User: A proline sits in a loop at the centre of this site, with helices on either side. The target is a YdhR family protein from Paraburkholderia saeva, and the binder is a nanobody. What would make the nanobody better here? These are the starting sequences, numbered straight along each chain.
Target: MIGVFVTFRYGDNFDERAVRKIAETARGKFEVMPGLRSKAFTFNSGKREATNFYVWESEDAAKAFFIDELLDRVTGLYGVRPDVEFVQIAALVENAPQSHRPRVSPSARRTGASPCPRPARMRRGRRPGRPAETGIAARAVTWRGHTTGLC
Starting nanobody: QVQLVESGGGLVQAGGSLRLSCAASGRTSSILYSAWFRQAPGKEREFVAAVYRTGGTLYADSVKGRFTISRDNAKNTVFLQMNSLKPEDTAVYYCAAMAFDDDSPDSIFAEYWGQGTQVTVSS

This is the structural model for those sequences.
């Protein structure tokens, strides 16, 4: 595992709404990105900066992504050249089971859905396969193609 | 921009092998990575393997040691060699690519997907 800090120092060109919009627009592309374990889009209005933190599964994947052509393109799009810093990760702690966070599982990717299903309608309408994949599917579905833009 | 066409799917017995191909055409020099995903009936699409422009590869844990992704740059084709196939590998396999997007001022990347190819592993 390797970490990457990517800092955009906007200075006088800092616009918090624009930075938030970039993050919202870009989220979907990173949800399917092979080798990316997590990404945080962050900003600090006092410093007039945006700093994104990546956790990559491998150094090869991270270095394959952060090539000069990428940096040139983000510079053209955002008006500032980011500083890119690779860091070794001594430890990573993730408190994954938080029921109020949008945990994207195959069946549960509906944030804001009521936890109160209408009971009678769900009685016997389906043969929910009794999948024995409870242990096997938990690790294999990290890269779900549930974004609506696929195909 | 980029068009992807999968081939090589079919029916195979458990323990057998299959080789999938993904031919890319169009602006293939803009491809940053190519990947295989799969979707079994009633399940969400899941990642299988990827190869980056730089040659780096990544595999899902469920296929490590059985599947090998490779690329022929002269033919703009990505392959997935699938060995020791299991019934659980039965799915539609999709080729995908992420490429730099020169045509949209609001985006650095565009995603491209093939039509999918069926792989069925009988017990």
């Amino acid at each position: 595992m390797i970490g990457v800090f990517v800092t955009f120092r906007y200075g006088d060109n800092f616009d918090e709404r624009a930075v938030r919009k970039i993050a919202e627009t870009a989220r979907g592309k990173f949800e399917v990105m092979p080798g990316l374990r997590s990404k945080a889009f962050t900003f600090n209005s006092g410093k007039r900066e945006a700093t994104n933190f990546y956790v990559w599964e491998s150094e090869d994947a991270a270095k394959a992504f952060f090539i000069d052509e990428l940096l040139d393109r983000v510079t053209g799009l955002y008006g500032v050249r980011p500083d890119v810093e690779f860091v070794q990760i001594a430890a990573l702690v993730e408190n994954a089971p938080q029921s109020h966070r949008p945990r994207v599982s195959p069946s549960a990717r509906r944030t804001g859905a009521s936890p109160c299903p209408r009971p009678a309608r769900m009685r016997r309408g389906r043969r929910p396969g009794r999948p024995a994949e409870t242990g096997i599917a938990a690790r294999a579905v990290t890269w779900r193609g549930h974004t609506t833009g696929l195909c | 921009q980029v068009q992807l066409v999968e081939s090589g799917g079919g029916l195979v017995q458990a323990g057998g092998s299959l080789r999938l191909s993904c031919a890319a055409s169009g602006r293939t020099s803009s491809i940053l990575y190519s990947a295989w995903f799969r979707q079994a009936p009633g399940k969400e699409r899941e990642f299988v393997a990827a190869v980056y422009r730089t040659g780096g590869t990544l595999y899902a844990d469920s296929v490590k040691g059985r599947f090998t992704i490779s690329r022929d740059n002269a033919k703009n084709t990505v392959f997935l060699q699938m060995n020791s196939l299991k019934p659980e590998d039965t799915a539609v396999y999709y080729c995908a690519a992420m490429a730099f997007d020169d045509d949209s001022p609001d985006s650095i990347f565009a995603e491209y997907w093939g039509q999918g190819t069926q792989v069925t592993v009988s017990s």

Model: That proline is the target's Pro34. In the starting model, four binder residues lean on it: Tyr33 in CDR1, Phe47 in the framework, and Ala50 and Leu58 in CDR2. Tyr52, also in CDR2, hydrogen-bonds to its backbone. Bear in mind that every pose and every effect discussed here is inferred from a structure prediction model, not measured in a lab.

User: Then the starting design is the template. Round one is L58S. Leu58 is at the end of CDR2 and packs on target Pro34. Is L58S an upgrade over the running best for binding?

Model: No, the prediction is a sideways move, so the template keeps Leu58. Ser58 still touches Pro34, and its side chain gains a hydrogen bond to the backbone of target Gly35. Elsewhere, Phe109 loses its backbone hydrogen bond to target Lys29. Perhaps the new polar contact roughly pays for the lost greasy surface.

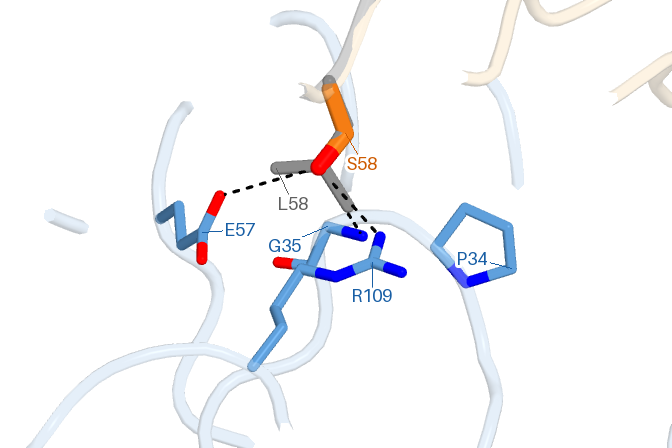
Close-up of L58S, with the old side chain in gray, the new one in orange and target residues, including Pro34 and Gly35, in blue. Here and below, any dashes link polar atoms that lie close in one sampled model; the description keeps to bonds found in a majority of the models.

User: Same position, different chemistry: L58F, again replacing the leucine that rests on Pro34. Is the effect on affinity positive, negative or null?

Model: Positive, by prediction, and plainly so. The template now carries Phe58. The new ring covers Pro34 and also reaches target Gly35 and Ala61. A likely reason is size: a larger hydrophobic side chain can cover more of this patch. The pose shifts too, and Tyr33 picks up target Met33.

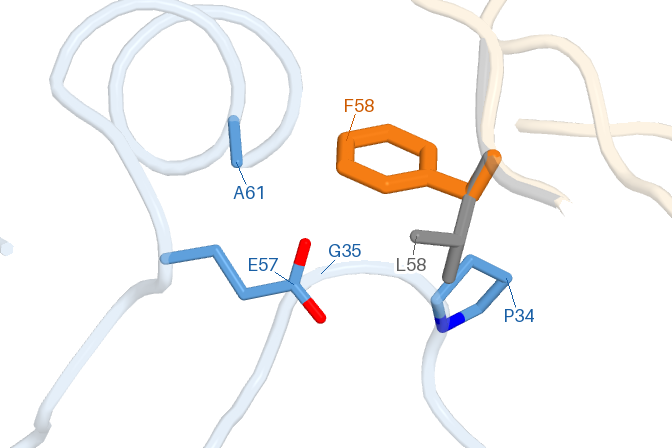
Close-up of L58F beside target residues Pro34, Gly35 and Ala61.

User: Next is Y52G. In the template, Tyr52 hydrogen-bonds through its side chain to the backbone of Pro34, and it packs on Pro34 and target Ala64. Here's a statement: Y52G would impair recognition of the target. True?

Model: True, recognition is predicted to be impaired, and badly. The template keeps Tyr52. Gly52 only grazes Ala64, and neighbouring Ala50 and Thr54 lose their packing as well. Glycine has no side chain, so it can supply neither the ring nor the hydrogen bond, which probably accounts for much of the drop.

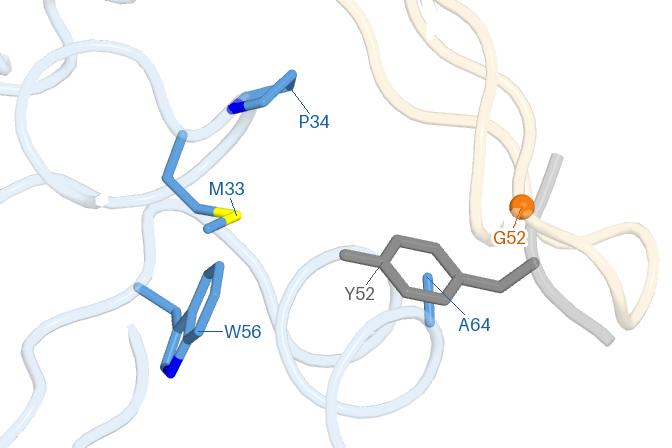
Close-up of Y52G near target residues Pro34 and Ala64.

User: Now four swaps at once: Y33S/Y52F/T54V/F109M. Tyr33 packs on target Met33 and Pro34, and Tyr52 holds Pro34 and Ala64 as before. Thr54 sits on Ala64, while Phe109, in CDR3, covers target Lys29, Phe65 and Leu70. What's the set likely to do to binding?

Model: Likely diminish it, so the template is unchanged. Ser33 barely reaches Pro34. Phe52 still packs on Pro34 and Ala64 and adds Ala61, but it has no hydroxyl and the hydrogen bond is gone. Val54 stays on Ala64. Met109 keeps Phe65, loses Leu70, and makes a backbone hydrogen bond to Lys29. Losing polar groups and aromatic surface together may be the trouble, but this round can't say which swap matters most.

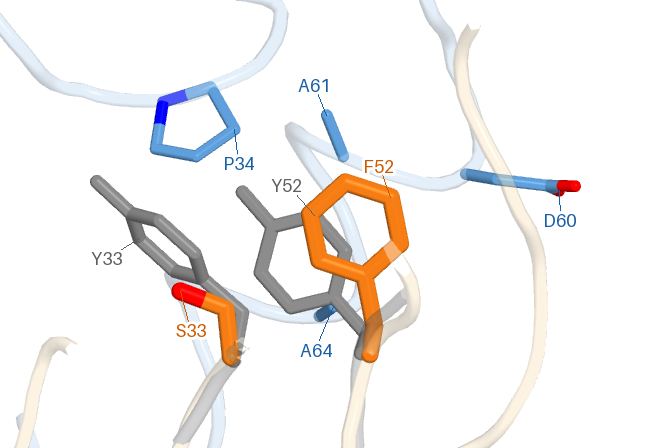
Close-up of Y52F and Y33S from the four-swap set, with target residues Pro34, Ala61 and Ala64.

User: On to CDR3 with I108V. Ile108 packs on target Arg73, Val74 and Leu77, along a helix. Explain how I108V changes binding to the target.

Model: It leaves predicted binding as is, and the template keeps Ile108. Val108 touches Val74 and Leu77 only lightly, along with target Leu70 and Tyr78. Valine is just slightly smaller and equally greasy, which may be why the thinner contact costs nothing visible.

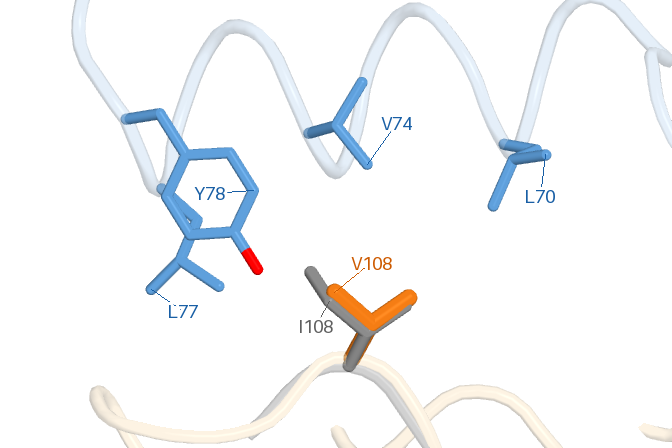
Close-up of I108V against target residues Leu70, Val74, Leu77 and Tyr78.

User: Back to CDR2 for G56V. Gly56 makes no steady contact with the target. Does G56V make this binder a better binder?

Model: Yes, it's predicted to, by a plain margin, and Val56 joins Phe58 in the template. The new side chain packs on target Asp60 and Ala64, on the helix beside the Pro34 loop. The probable reason is simple: a small hydrophobic group now fills a place where glycine offered nothing.

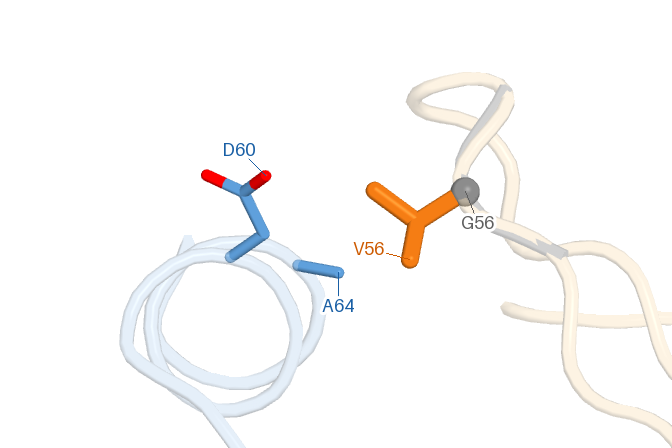
Close-up of G56V beside target residues Asp60 and Ala64.

User: Another set of four: L32I/F58W/S107G/I108N. Leu32, in CDR1, packs on target Phe65. Phe58 covers Pro34, Gly35 and Ala61. Ser107 only brushes Leu77, and Ile108 packs on Arg73, Val74 and Leu77. Is this an upgrade over the running best?

Model: No, it's a predicted downgrade, and none of the four is carried forward. Ile32 hardly meets Phe65. Trp58 stays on Pro34 and Gly35 but swaps Ala61 for the target's Glu57 and Ser58. Gly107 touches nothing steadily, and Asn108 only skims Leu77. A polar asparagine suits that greasy stretch of helix poorly, which may contribute, but the swaps came together and the blame can't be divided.

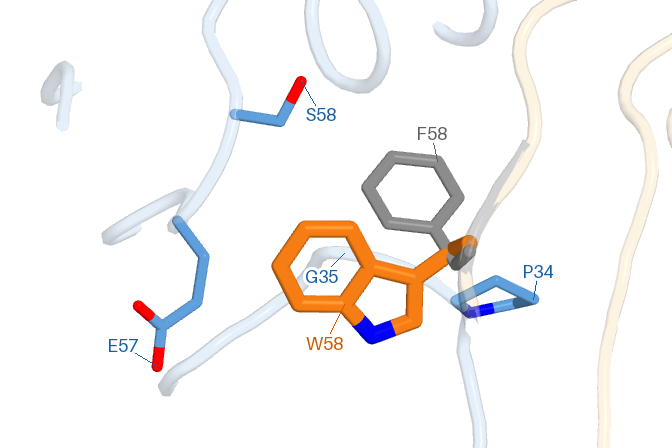
Close-up of F58W from the four-swap set, with target residues Pro34, Gly35, Glu57 and Ser58.

User: Now E111D, near the end of CDR3. Glu111 has only faint contact with target Lys29 and Leu150. Is the effect on affinity positive, negative or null?

Model: Null, as predicted, so Glu111 stays in the template. That's a little surprising, because Asp111 forms a salt bridge with Lys29 in the model. The contacts don't explain why this brings no gain. Both side chains carry the same negative charge, so the swap may change less than it appears to.

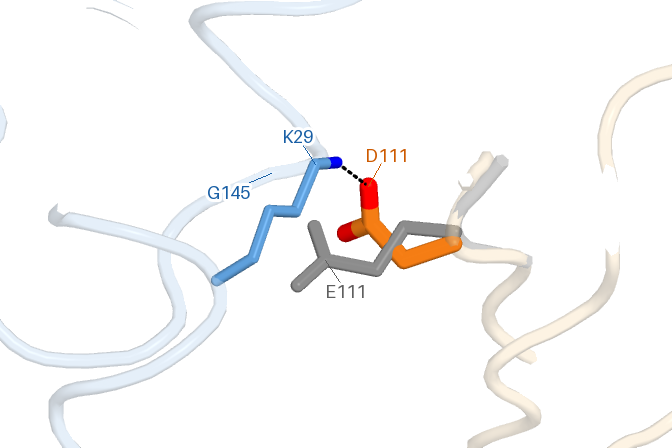
Close-up of E111D near target residue Lys29.

User: P105G is also in CDR3, where Pro105 just grazes target Leu77. Statement: P105G would impair recognition of the target. True?

Model: Not true; recognition is predicted to stay steady. The template keeps Pro105. Gly105 grazes Leu77 in the same faint way, so there was probably little contact here to lose.

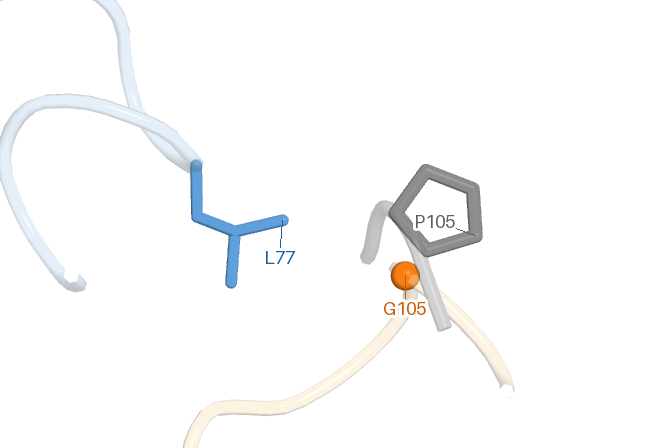
Close-up of P105G beside target residue Leu77.

User: Back to CDR1 for Y33P. Tyr33 packs on the target's Met33 and Pro34. What's Y33P likely to do to binding?

Model: Likely diminish it, and the template holds on to Tyr33. Pro33 still packs on Pro34 but no longer on Met33, although the binder's Met98 moves onto Met33. Proline is smaller and has no aromatic ring, so it probably covers this hydrophobic corner less well.

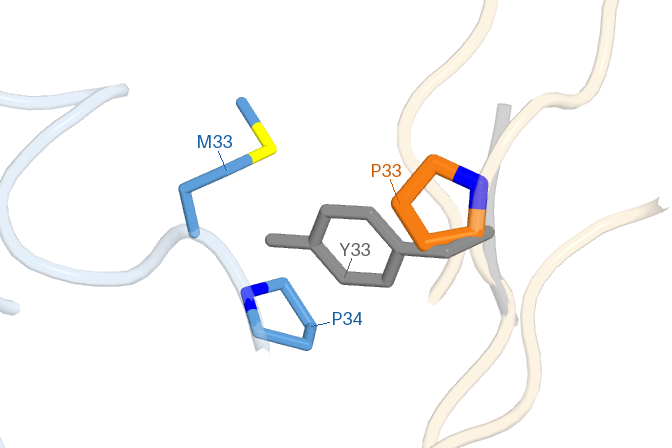
Close-up of Y33P against target residues Met33 and Pro34.

User: Let's return to Tyr52, with its hydrogen bond to the Pro34 backbone and its packing on Pro34 and Ala64. Explain how Y52L changes binding to the target.

Model: It erodes predicted binding, and heavily, so Tyr52 stays in the template. What's telling is that Leu52 still packs on both Pro34 and Ala64. What it can't do is make the hydrogen bond, since leucine has no polar group to offer, and that is a plausible cause. Leu32 also loses Phe65, and Val56 loses Ala64, so the damage may not all be local.

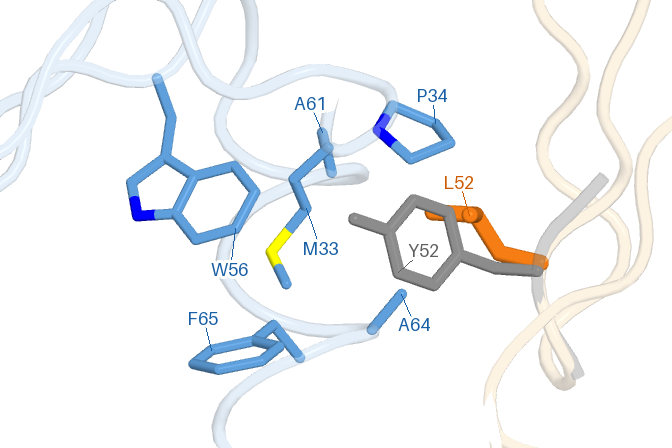
Close-up of Y52L near target residues Pro34, Ala61, Ala64 and Phe65.

User: If polarity is what's missing, consider Y52N, which replaces the same tyrosine and the same contacts. Does it make this binder a better binder?

Model: No, a much worse one, by prediction. The template is unchanged. Asn52 only skims target Asp60, Ala61 and Ala64, and both the hydrogen bond and the packing on Pro34 are gone. Asparagine is polar but short and has no ring, so it probably can't replace tyrosine's reach and surface.

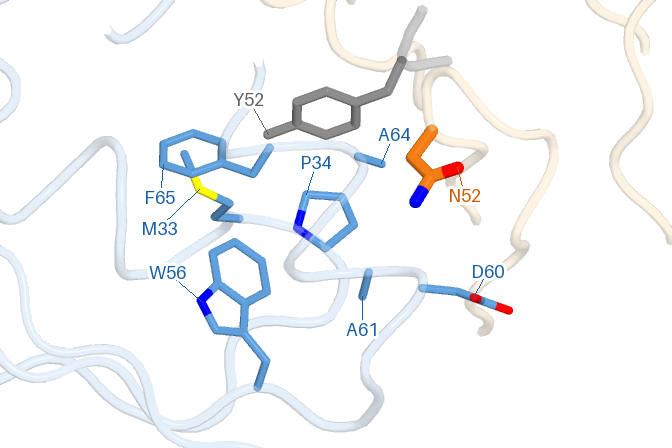
Close-up of Y52N near target residues Pro34, Asp60, Ala61 and Ala64.

User: F109L next. Phe109 sits in CDR3 and packs on target Lys29, Phe65 and Leu70. Is it an upgrade over the running best?

Model: No, a predicted sideways move, and Phe109 stays. Leu109 makes only light contact with Lys29 and Phe65, so the contacts alone would suggest a loss that the prediction doesn't show. Perhaps it's enough that leucine is also hydrophobic.

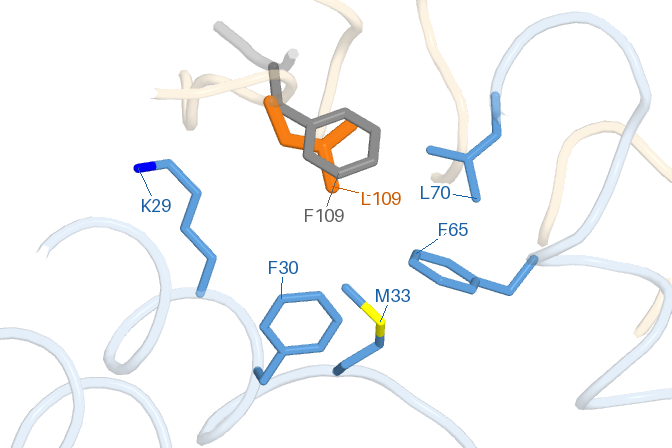
Close-up of F109L with target residues Lys29, Phe65 and Leu70.

User: Another group: R53G/F58L/I108V/E111D. Arg53, in CDR2, has a salt bridge with target Glu69. Phe58 packs on Pro34, Gly35 and Ala61, and Ile108 on Arg73, Val74 and Leu77. Glu111 barely meets Lys29 and Leu150. Is the effect on affinity positive, negative or null?

Model: Positive, by prediction, and plainly so. All four swaps enter the template, alongside Val56. Gly53 touches nothing, and its salt bridge is gone, but Ser30 now hydrogen-bonds to Glu69. Leu58 packs on Pro34 and Ala61, Val108 on Arg73 and Val74, and Asp111 pairs with Lys29. In CDR1, Leu32 reaches Met33, and the Tyr33 side chain hydrogen-bonds to the backbone of target Val32. No single swap can claim the gain. I108V and E111D each looked neutral alone, so the benefit may lie in the other two or in the combination.

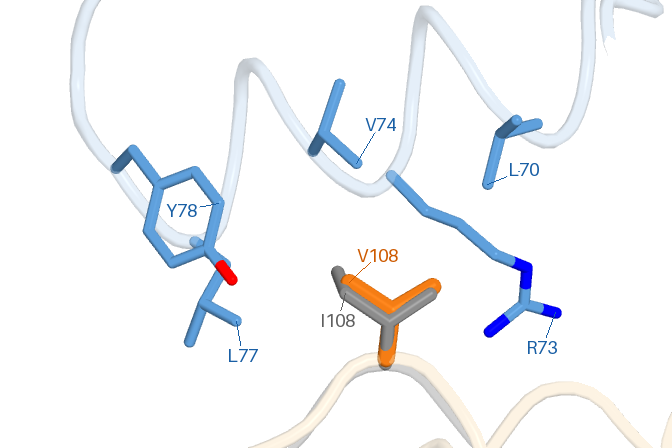
Close-up of I108V from the four-swap set, with target residues Arg73, Val74 and Leu77.

User: With leucine back at position 58, packed on Pro34 and Ala61, take L58R. Statement: it would impair recognition of the target. True?

Model: True, recognition is predicted to be impaired, so the template keeps Leu58. Arg58 packs on Pro34 and Gly35 and even forms a salt bridge with target Glu57. Yet the CDR1 contacts from Ser30 to Glu69, Leu32 to Met33 and Tyr33 to Val32 all disappear. A long, charged side chain is probably a poor match for this largely hydrophobic patch, and one new salt bridge doesn't make up for it.

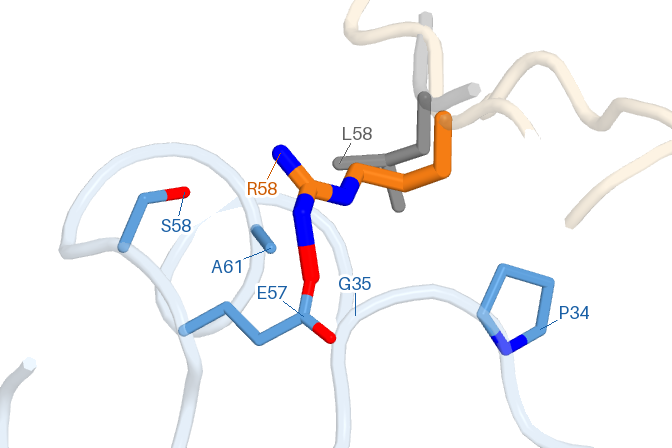
Close-up of L58R with target residues Pro34, Gly35, Glu57 and Ala61.

User: So which design comes out on top, and what does this target want from a binder?

Model: The best is the template as it now stands, which differs from the start by R53G/G56V/I108V/E111D. It's predicted to be far better than the starting design, with a confidently modelled interface, though whether it really binds is unknown.
Best design: QVQLVESGGGLVQAGGSLRLSCAASGRTSSILYSAWFRQAPGKEREFVAAVYGTGVTLYADSVKGRFTISRDNAKNTVFLQMNSLKPEDTAVYYCAAMAFDDDSPDSVFADYWGQGTQVTVSS

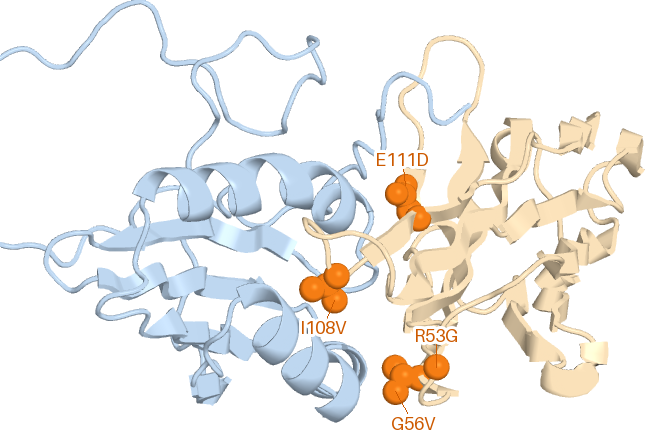
The whole final complex, with the target in pale blue, the binder in pale orange and the side chains that differ from the start as orange spheres.

User: And the lessons?

Model: The predictions favor building around Pro34. Tyr52 matters most: glycine, leucine and asparagine each cost a great deal there, and phenylalanine appeared in a losing set. The position seems to want an aromatic ring and a hydroxyl together. Tyr33 also looks worth keeping, since proline is worse and serine was part of a losing set.

At position 58, the predictions favor an uncharged side chain that can lie on Pro34. Leucine and phenylalanine both serve, though which is better seems to depend on the rest of the design. Serine matched leucine in the starting design, arginine hurts, and tryptophan was only seen in a losing set. At position 56, a small hydrophobic valine beats glycine by reaching Asp60 and Ala64.

CDR3 is more forgiving. Position 108 accepts isoleucine or valine against the helix, while asparagine is suspect but untested alone. Position 109 accepts phenylalanine or leucine, position 111 either acid near Lys29, and position 105 proline or glycine. Asp102 and Asp106 pair with target Arg73 and Lys21 in the final model, which makes them sensible to keep, though neither was varied.

What to avoid is trimming the tyrosines, or placing a long charged side chain over the Pro34 patch. Don't count salt bridges as guaranteed gains, either: Asp111 added one with no predicted benefit, Arg58 added one and lost ground, and Arg53 gave one up within a set that improved.